# Nanobody design against a bacterial NifU N-terminal domain-containing protein

The target was a bacterial NIF system FeS cluster assembly NifU N-terminal domain-containing protein.

Target sequence (possibly a single domain): MNLEKSKKRIAKRVKMSRQGYPEITIEYFGKAAGCADGVSVKFCLEEGAEIQEQRFSSVIDAREDEAIQSAMVKIIERSEAMSVVQIEGVTAVG

Starting nanobody (numbered sequentially, like the target): QVQLVETGGGLVQPGGSLRLSCTASGFTVSDYFMTWYRQAPGKQRELVAVIYDDGSITNYTDSVRGRFTISRDNTKNMVYLQMNSLKPEDTAVYYCNVLFSPSWGQGTQVTVSS

This is the structural model for those sequences.
Amino acid sequence: MNLEKSKKRIAKRVKMSRQGYPEITIEYFGKAAGCADGVSVKFCLEEGAEIQEQRFSSVIDAREDEAIQSAMVKIIERSEAMSVVQIEGVTAVG
Amino acid sequence: QVQLVETGGGLVQPGGSLRLSCTASGFTVSDYFMTWYRQAPGKQRELVAVIYDDGSITNYTDSVRGRFTISRDNTKNMVYLQMNSLKPEDTAVYYCNVLFSPSWGQGTQVTVSS
Repeated sequence: MNLEKSKKRIAKRVKMSRQGYPEITIEYFGKAAGCADGVSVKFCLEEGAEIQEQRFSSVIDAREDEAIQSAMVKIIERSEAMSVVQIEGVTAVG
Repeated sequence: QVQLVETGGGLVQPGGSLRLSCTASGFTVSDYFMTWYRQAPGKQRELVAVIYDDGSITNYTDSVRGRFTISRDNTKNMVYLQMNSLKPEDTAVYYCNVLFSPSWGQGTQVTVSS
């Protein structure tokens, strides 16, 4: 799946998201707010359940990385998540 | 019935190698990203490795990068973890799972000790 189609599918899921579980949380992180060195994808099956986390690293910008964006589409769709929450922006780390 | 069975664990000396196998039944692994997790006594389960559904990309937690290799054989419905240069801190129960599945198998014990 190409980059633009992947980004649109993720954006649609976040926009159309219902509250509830299973819940996926997407958070981009980087050394500076203008470039995402990676993304954290968290999954929670039900309230109070163990949170599972998968991180992906990018040498460019995770938001523009076709492999990462395509992988996230697959993960979201196959998880049968009811809600997809994206934390706005790029969280500065380190 | 959906089932993942981990095998290949055992006792090994530091610097040794083990190959873990994961046999899936009741579903087709080729549809999924597959993972290995591990849990040491008194610690939370942690991700070790992930392999994409078609095997095109693998990723590893930093502490095992360069020492462990995840692989898959979709025709046999199996996933593997080759563990080289084992260290005492690698001692744990190792679990194979579908990425983001809440259902865990029994795991296979790996003990690295002098």

All structures, and all gains, losses and neutral effects described here, were computed rather than measured.

## 1. F100H

F100H, in CDR3, was predicted to be strongly harmful. In the parent sequence, initially the starting nanobody, F100 lay against target V41, F43, Q52, Q54 and I75. The candidate could not be placed reliably, perhaps because the smaller, more polar histidine suited this largely hydrophobic patch poorly.

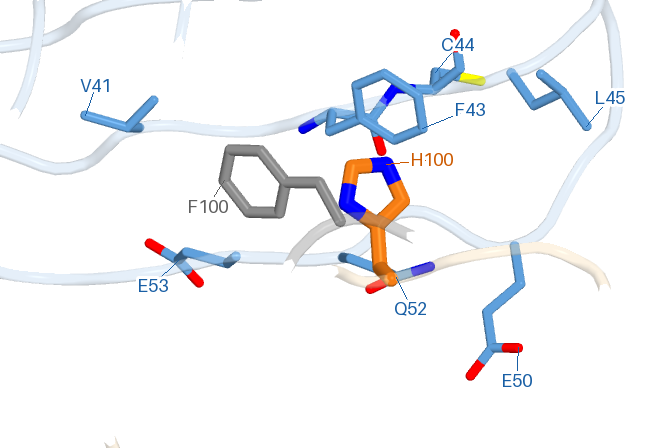
F100H overlaid on the parent pose near target V41, F43 and Q52, with the old side chain gray, the new one orange and target residues blue. Only one of the repeated predictions is pictured each time, with dashes for its possible hydrogen bonds; the text goes by what most predictions agree on, which may be fewer bonds.

## 2. Y52F, G55D and I57D

Together, the CDR2 changes Y52F, G55D and I57D were predicted to be harmful. Binder Y52 had rested on target F56 and A71, binder I57 had grazed target A67, and binder G55 had no consistent partner. The candidate's pose was uncertain. Added negative charge near a nonpolar surface may have been costly, but no change was isolated.

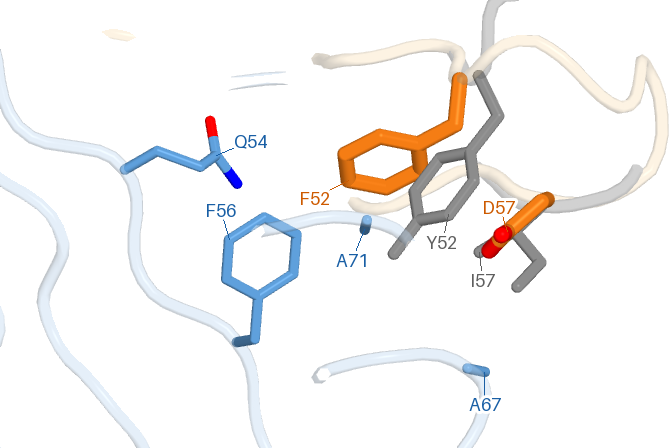
Y52F and I57D overlaid on the parent pose near target F56, A67 and A71.

## 3. N59I and P102D

The prediction for N59I in CDR2 with P102D in CDR3 was strongly harmful. Binder N59 had only brushed target Q54 and R55, while binder P102 had leaned on target L45. No dependable pose emerged. Placing a charge beside leucine was one possible cause, and removing the polar group at binder position 59 was another.

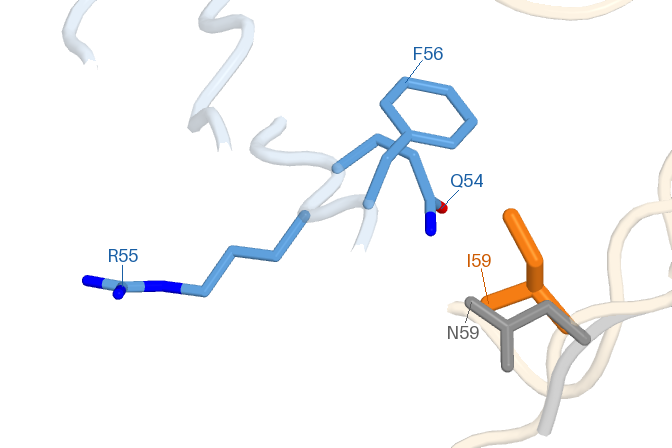
N59I with target Q54, R55 and F56.

## 4. V50S and D53T

Pairing V50S with D53T, both in CDR2, was predicted to be harmful. Binder V50 had contacted target Q54, and binder D53 had formed salt bridges with the helical target residues K74 and R78. Neutral threonine cannot supply that charge pairing, which may explain why the candidate lacked a well-defined pose.

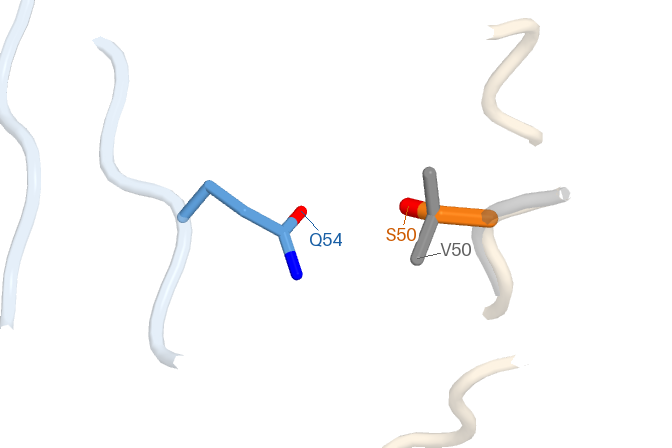
V50S overlaid on the parent pose beside target Q54.

## 5. F100Y

F100Y was predicted to be harmful, though less so than F100H. Tyrosine kept the ring but added a hydroxyl at the site bordered by target V41, F43 and I75, and the pose became uncertain. Both results suggested that this patch disfavored polar groups.

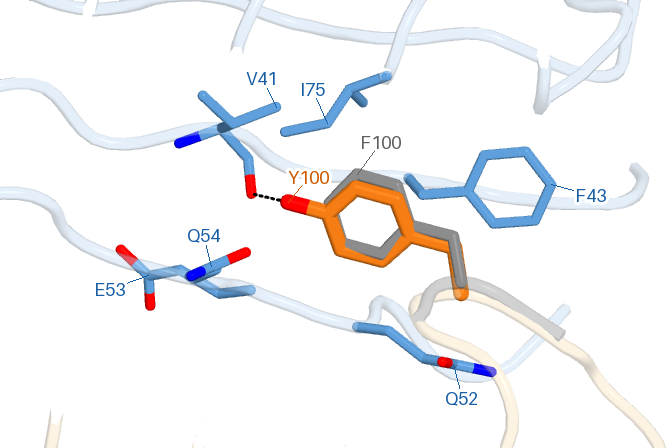
F100Y with target V41, F43, Q52, Q54 and I75.

## 6. V50S

Alone, V50S was predicted to be harmless, with no clear gain, and was not retained. Serine replaced valine's packing against target Q54 with a hydrogen bond to the same residue, apparently an even trade. This pointed to D53T as the likelier liability in candidate 4.

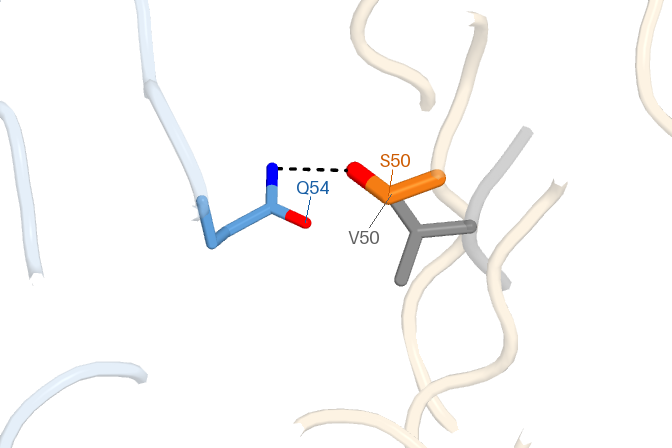
V50S beside target Q54.

## 7. D31Y and N59R

D31Y in CDR1 with N59R in CDR2 was predicted to be strongly helpful, and this candidate became the parent sequence. Binder Y31 kept the backbone hydrogen bond that D31 had made to target R78 and added packing against it, as aromatic rings often do with arginine. The longer binder R59 turned a marginal contact into a hydrogen bond with the backbone of target R55.

Binder F100 also gained contact with target E53, while binder V50 and Y52 lost contact with target Q54 and F56, respectively. The benefit could not be assigned to either change alone.

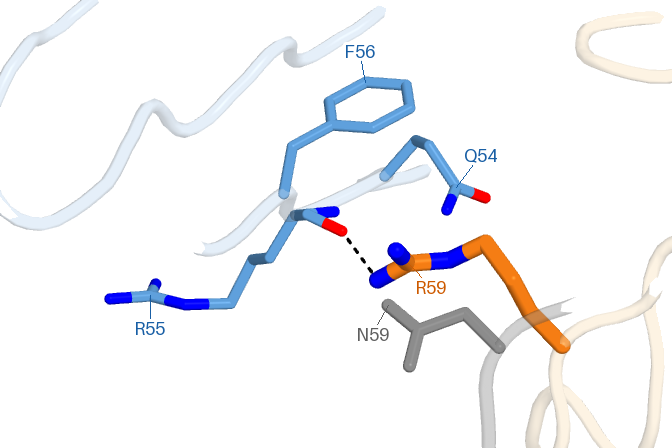
N59R with target Q54, R55 and F56.

## 8. G55P and L99I

Combining G55P in CDR2 with L99I in CDR3 was predicted to be strongly harmful, and no reliable pose was found. Binder G55 had made no lasting contact, but proline could have strained its loop. Binder L99 had rested on target I75, a fit that isoleucine's different branching may have disturbed.

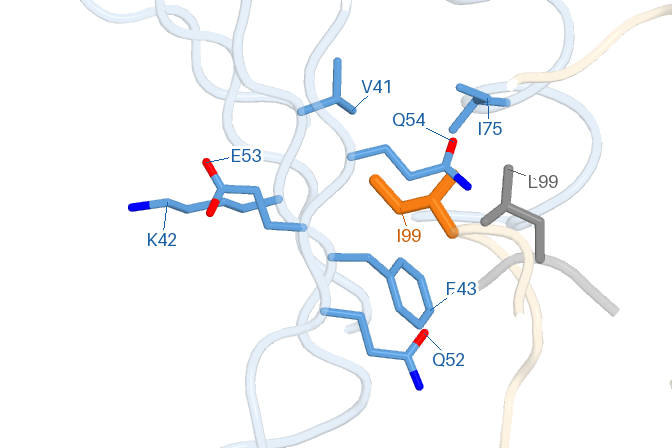
L99I with target V41, F43, Q54 and I75.

## 9. Y52F and L99I

Y52F with L99I was predicted to be harmful. Binder F52 kept tyrosine's contact with target A71 and regained target F56, while binder I99 kept target I75 and added Q54. The binder's framework residues Y37 and L47 also engaged target Q54, by a hydrogen bond and packing respectively, though binder F100 lost target E53. These mostly added contacts did not explain the decline.

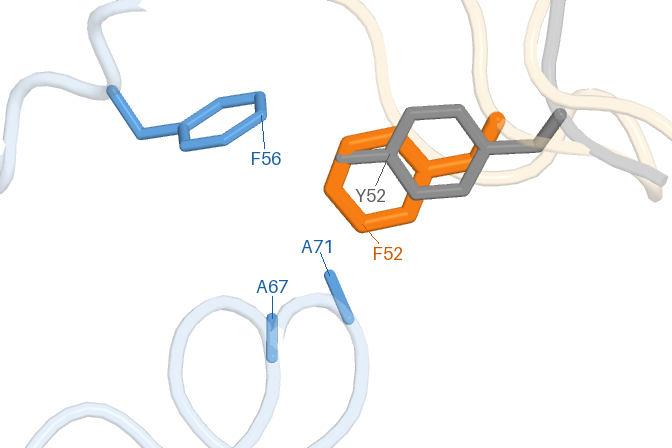
Y52F with target F56, A67 and A71.

## 10. S30K, Y31E and Y52F

A strongly harmful effect was predicted for the CDR1 changes S30K and Y31E combined with Y52F. Binder S30 had no regular partner, Y31 had lain against target R78, and Y52 against target A71. The candidate's placement was unresolved. Losing the ring beside the target arginine was a plausible but unisolated cause.

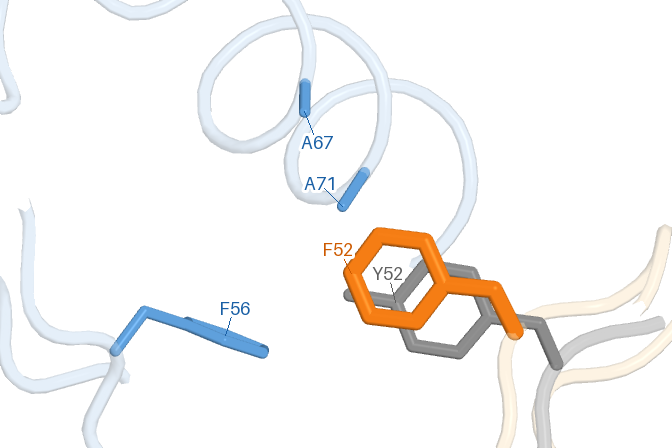
Y52F beside target F56, A67 and A71.

## 11. L99I and S101G

The CDR3 pair L99I and S101G was predicted to be strongly harmful. In the parent sequence, L99 contacted target I75 and the backbone of S101 hydrogen-bonded to target Q52. Glycine can still make such a bond, but its flexibility may have loosened the loop. The candidate had no trustworthy pose.

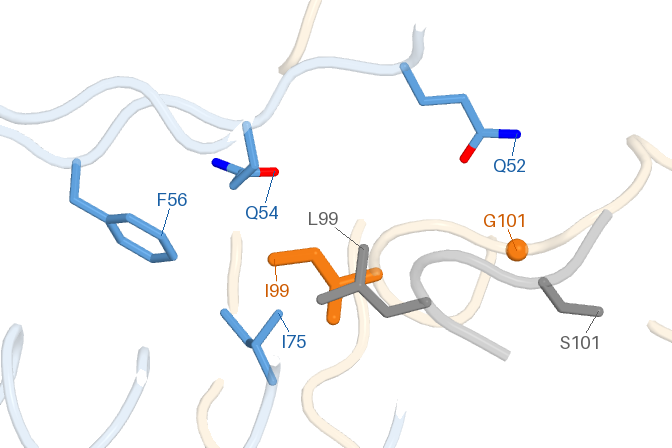
L99I and S101G with target Q52, Q54, F56 and I75.

## 12. L99I

By itself, L99I was predicted to be strongly harmful, and the pose was again uncertain. Isoleucine is as hydrophobic as leucine but branches closer to the backbone, so shape probably mattered against target I75 in this parent sequence. The change could have accounted for candidates 8 and 11, while the milder loss in candidate 9 suggested that Y52F partly offset it.

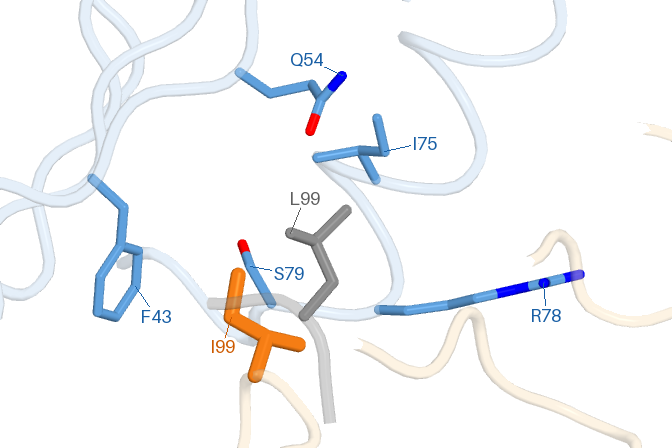
L99I overlaid on the parent pose near target F43, Q54 and I75.

## 13. Y32D, F33Q and R59Q

Y32D and F33Q in CDR1, together with R59Q, were predicted to be strongly harmful. Binder Y32 had contacted target R78, binder F33 had covered target A71, K74 and I75, and binder R59 had bonded to the backbone of target R55. The candidate could not be positioned with confidence, possibly because polar residues had replaced the rings facing the target helix.

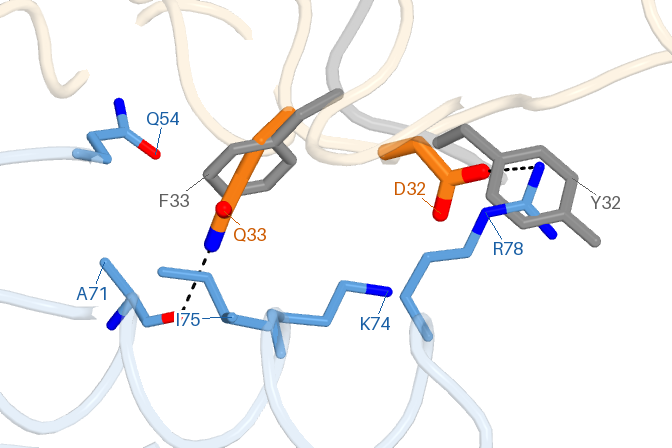
F33Q and Y32D with target A71, K74, I75 and R78.

## 14. Y31E and Y52F

For Y31E with Y52F, the prediction was strongly harmful, so the loss in candidate 10 had not required S30K. The changes again replaced binder residues resting on target R78 and A71, and left no dependable pose. Although glutamate could in principle pair with arginine, it evidently offered no rescue here.

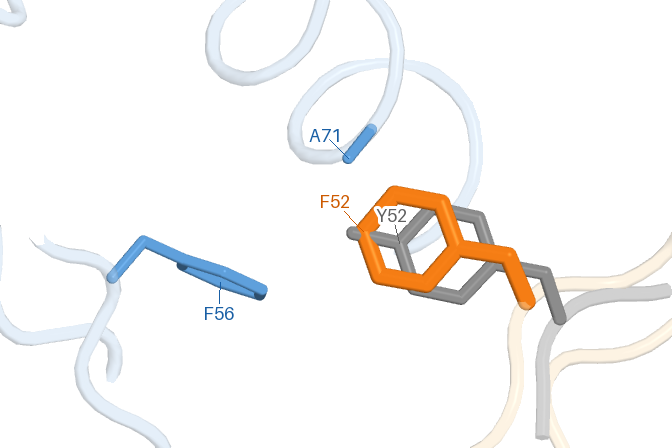
Y52F beside target F56 and A71.

## 15. Y52F, L99I and S101G

Y52F, L99I and S101G together were predicted to be strongly helpful, and the candidate became the parent sequence. The pose shifted. Binder F52 extended from target A71 to F56 and A67, a nonpolar surface suited to a ring without a hydroxyl. Binder I99 moved from target I75 to the strand residues Q52, E53 and Q54, and binder G101 only skimmed target Q52, where serine had made a backbone hydrogen bond.

Binder F33 gained target F56, and binder T35 and Y37 hydrogen-bonded to target Q54 and the E53 backbone, respectively. Binder Y31 no longer packed against target R78, binder F100 left target V41, and the salt bridge from binder R45 to target E50 disappeared.

Candidates 9 and 11 each lacked just one of these changes and had been predicted to be harmful. The changes therefore appeared interdependent, perhaps with glycine letting CDR3 accommodate isoleucine while F52 stabilized the new pose.

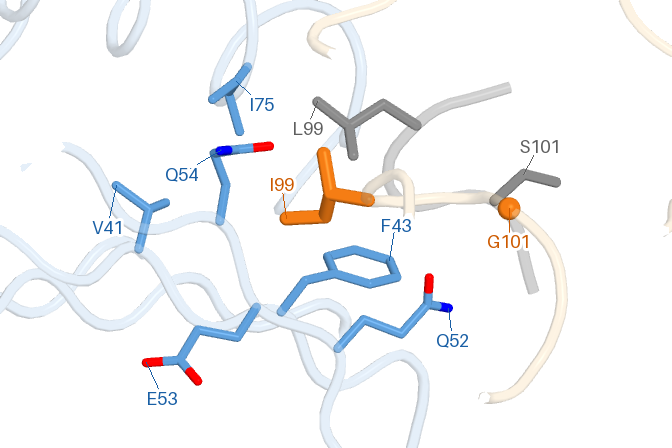
L99I and S101G with target F43, Q52, E53, Q54 and I75.

## 16. Y31W, F33L and F100W

The combination of Y31W, F33L and F100W was predicted to be strongly harmful. Binder Y31 had only grazed target R78, but F33 had lain on target F56, A71 and I75. Binder F100 had fitted against target F43, I75, R78 and S79, with a backbone hydrogen bond to target Q52. No reliable pose remained. Leucine may have underfilled its site or tryptophan crowded one, but the effects were not separated.

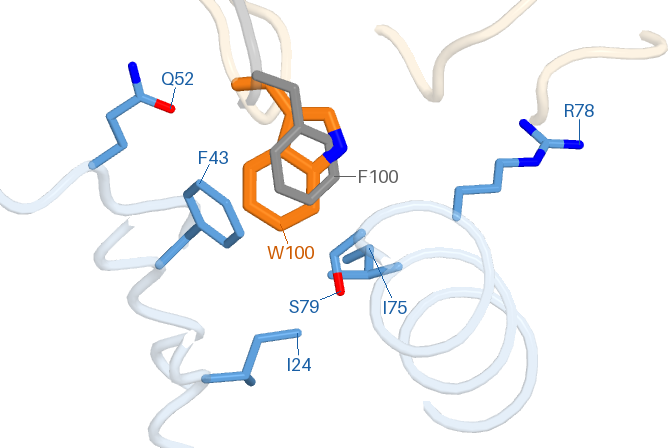
F100W with target F43, Q52, I75, R78 and S79.

## 17. Y31E

On its own, Y31E was predicted to be strongly harmful. Binder Y31 had made only slight contact with target R78, whereas E31 formed a backbone hydrogen bond to it, so the contacts did not explain the loss. The result did agree with candidates 7, 10 and 14, in which sequences with tyrosine here fared better than those with an acidic residue.

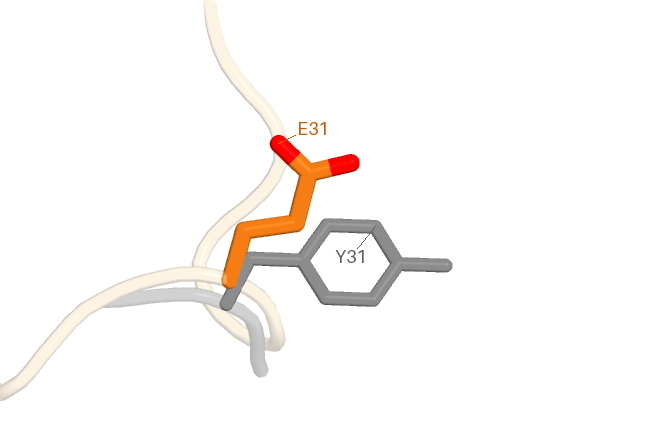
Y31E with the parent binder overlaid on the new pose, and no target residue close enough to be drawn.

## 18. R59N and I99L

Restoring two starting residues through R59N and I99L was predicted to be strongly harmful. Binder R59 had formed a salt bridge with target D65, whereas N59 hydrogen-bonded to the backbone of target R55. Binder L99 returned to target I75, abandoning isoleucine's contacts with target Q52, E53 and Q54.

The pose shifted, and the contacts gained by binder F33, T35 and Y37 in candidate 15 were lost. Instead, binder Y31, Y37 and F100 engaged target R78, Q52 and V41, respectively. Either the missing salt bridge or the weaker hold on the strand could have been responsible.

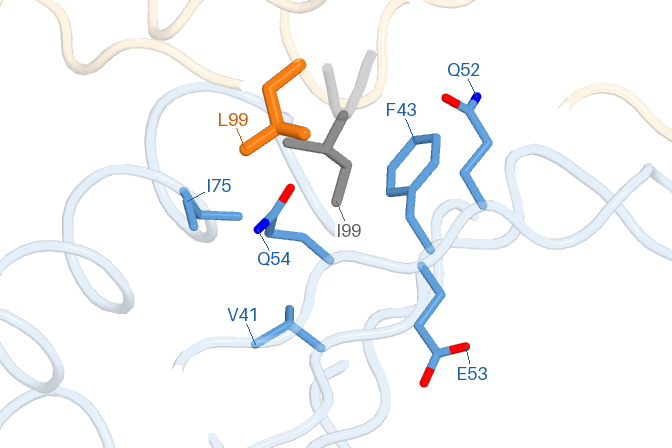
I99L with target Q52, E53, Q54 and I75.

## 19. Y32Q

Y32Q, in CDR1, was predicted to be helpful and was retained. Neither the tyrosine in this parent sequence nor the glutamine touched the target consistently, so direct contacts did not explain the gain. An indirect effect on the loop was possible.

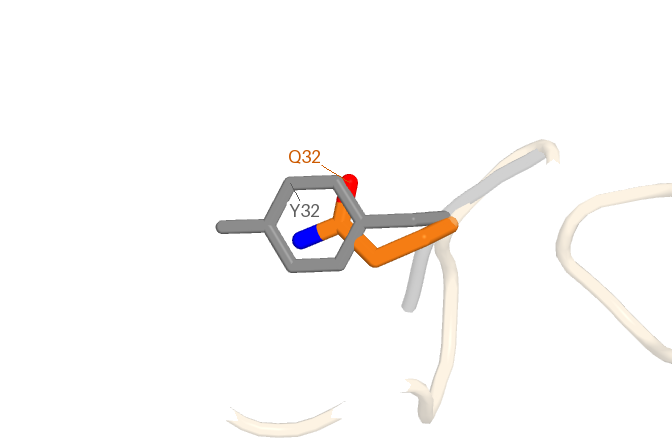
Y32Q, with no target residue close enough to be drawn.

## Final design and target preferences

Candidate 19 was the best design, carrying D31Y, Y32Q, Y52F, N59R, L99I and S101G. It was predicted to be a large improvement on the start, with a confidently modelled interface.

Final sequence: QVQLVETGGGLVQPGGSLRLSCTASGFTVSYQFMTWYRQAPGKQRELVAVIFDDGSITRYTDSVRGRFTISRDNTKNMVYLQMNSLKPEDTAVYYCNVIFGPSWGQGTQVTVSS

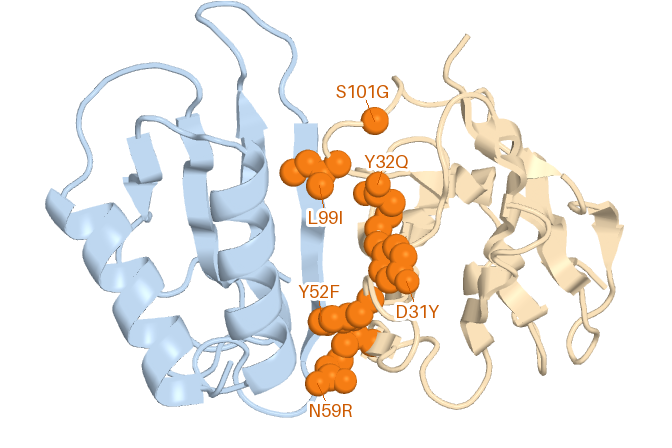
The final complex, with the target pale blue, the binder pale orange and side chains differing from the start shown as orange spheres.

The predictions favored a hydrophobic core of binder phenylalanines: F33 against target F56, A71, K74 and I75, F52 against target F56, A67 and A71, and F100 against target F43, I75, R78 and S79. Complementary charges accompanied it, with binder D53 pairing with target K74 and R78, and binder R59 with target D65.

Along the target strand, the favored design packed binder I99 against target Q52 to Q54 and binder L47 against target R55 to S57. Hydrogen bonds linked binder T35 to target Q54, binder Y37 to the target R55 backbone, and the backbones of binder F100 and G101 to target Q52. Elsewhere on the binder, the predictions favored tyrosine at position 31 and glutamine at 32, and tolerated serine at 50 in the starting sequence.

They disfavored glutamate at binder position 31, polar rings at 100, and I99 without both F52 and G101. Combinations that removed binder F33, D53 or R59 also fared poorly, although those losses were never tested alone.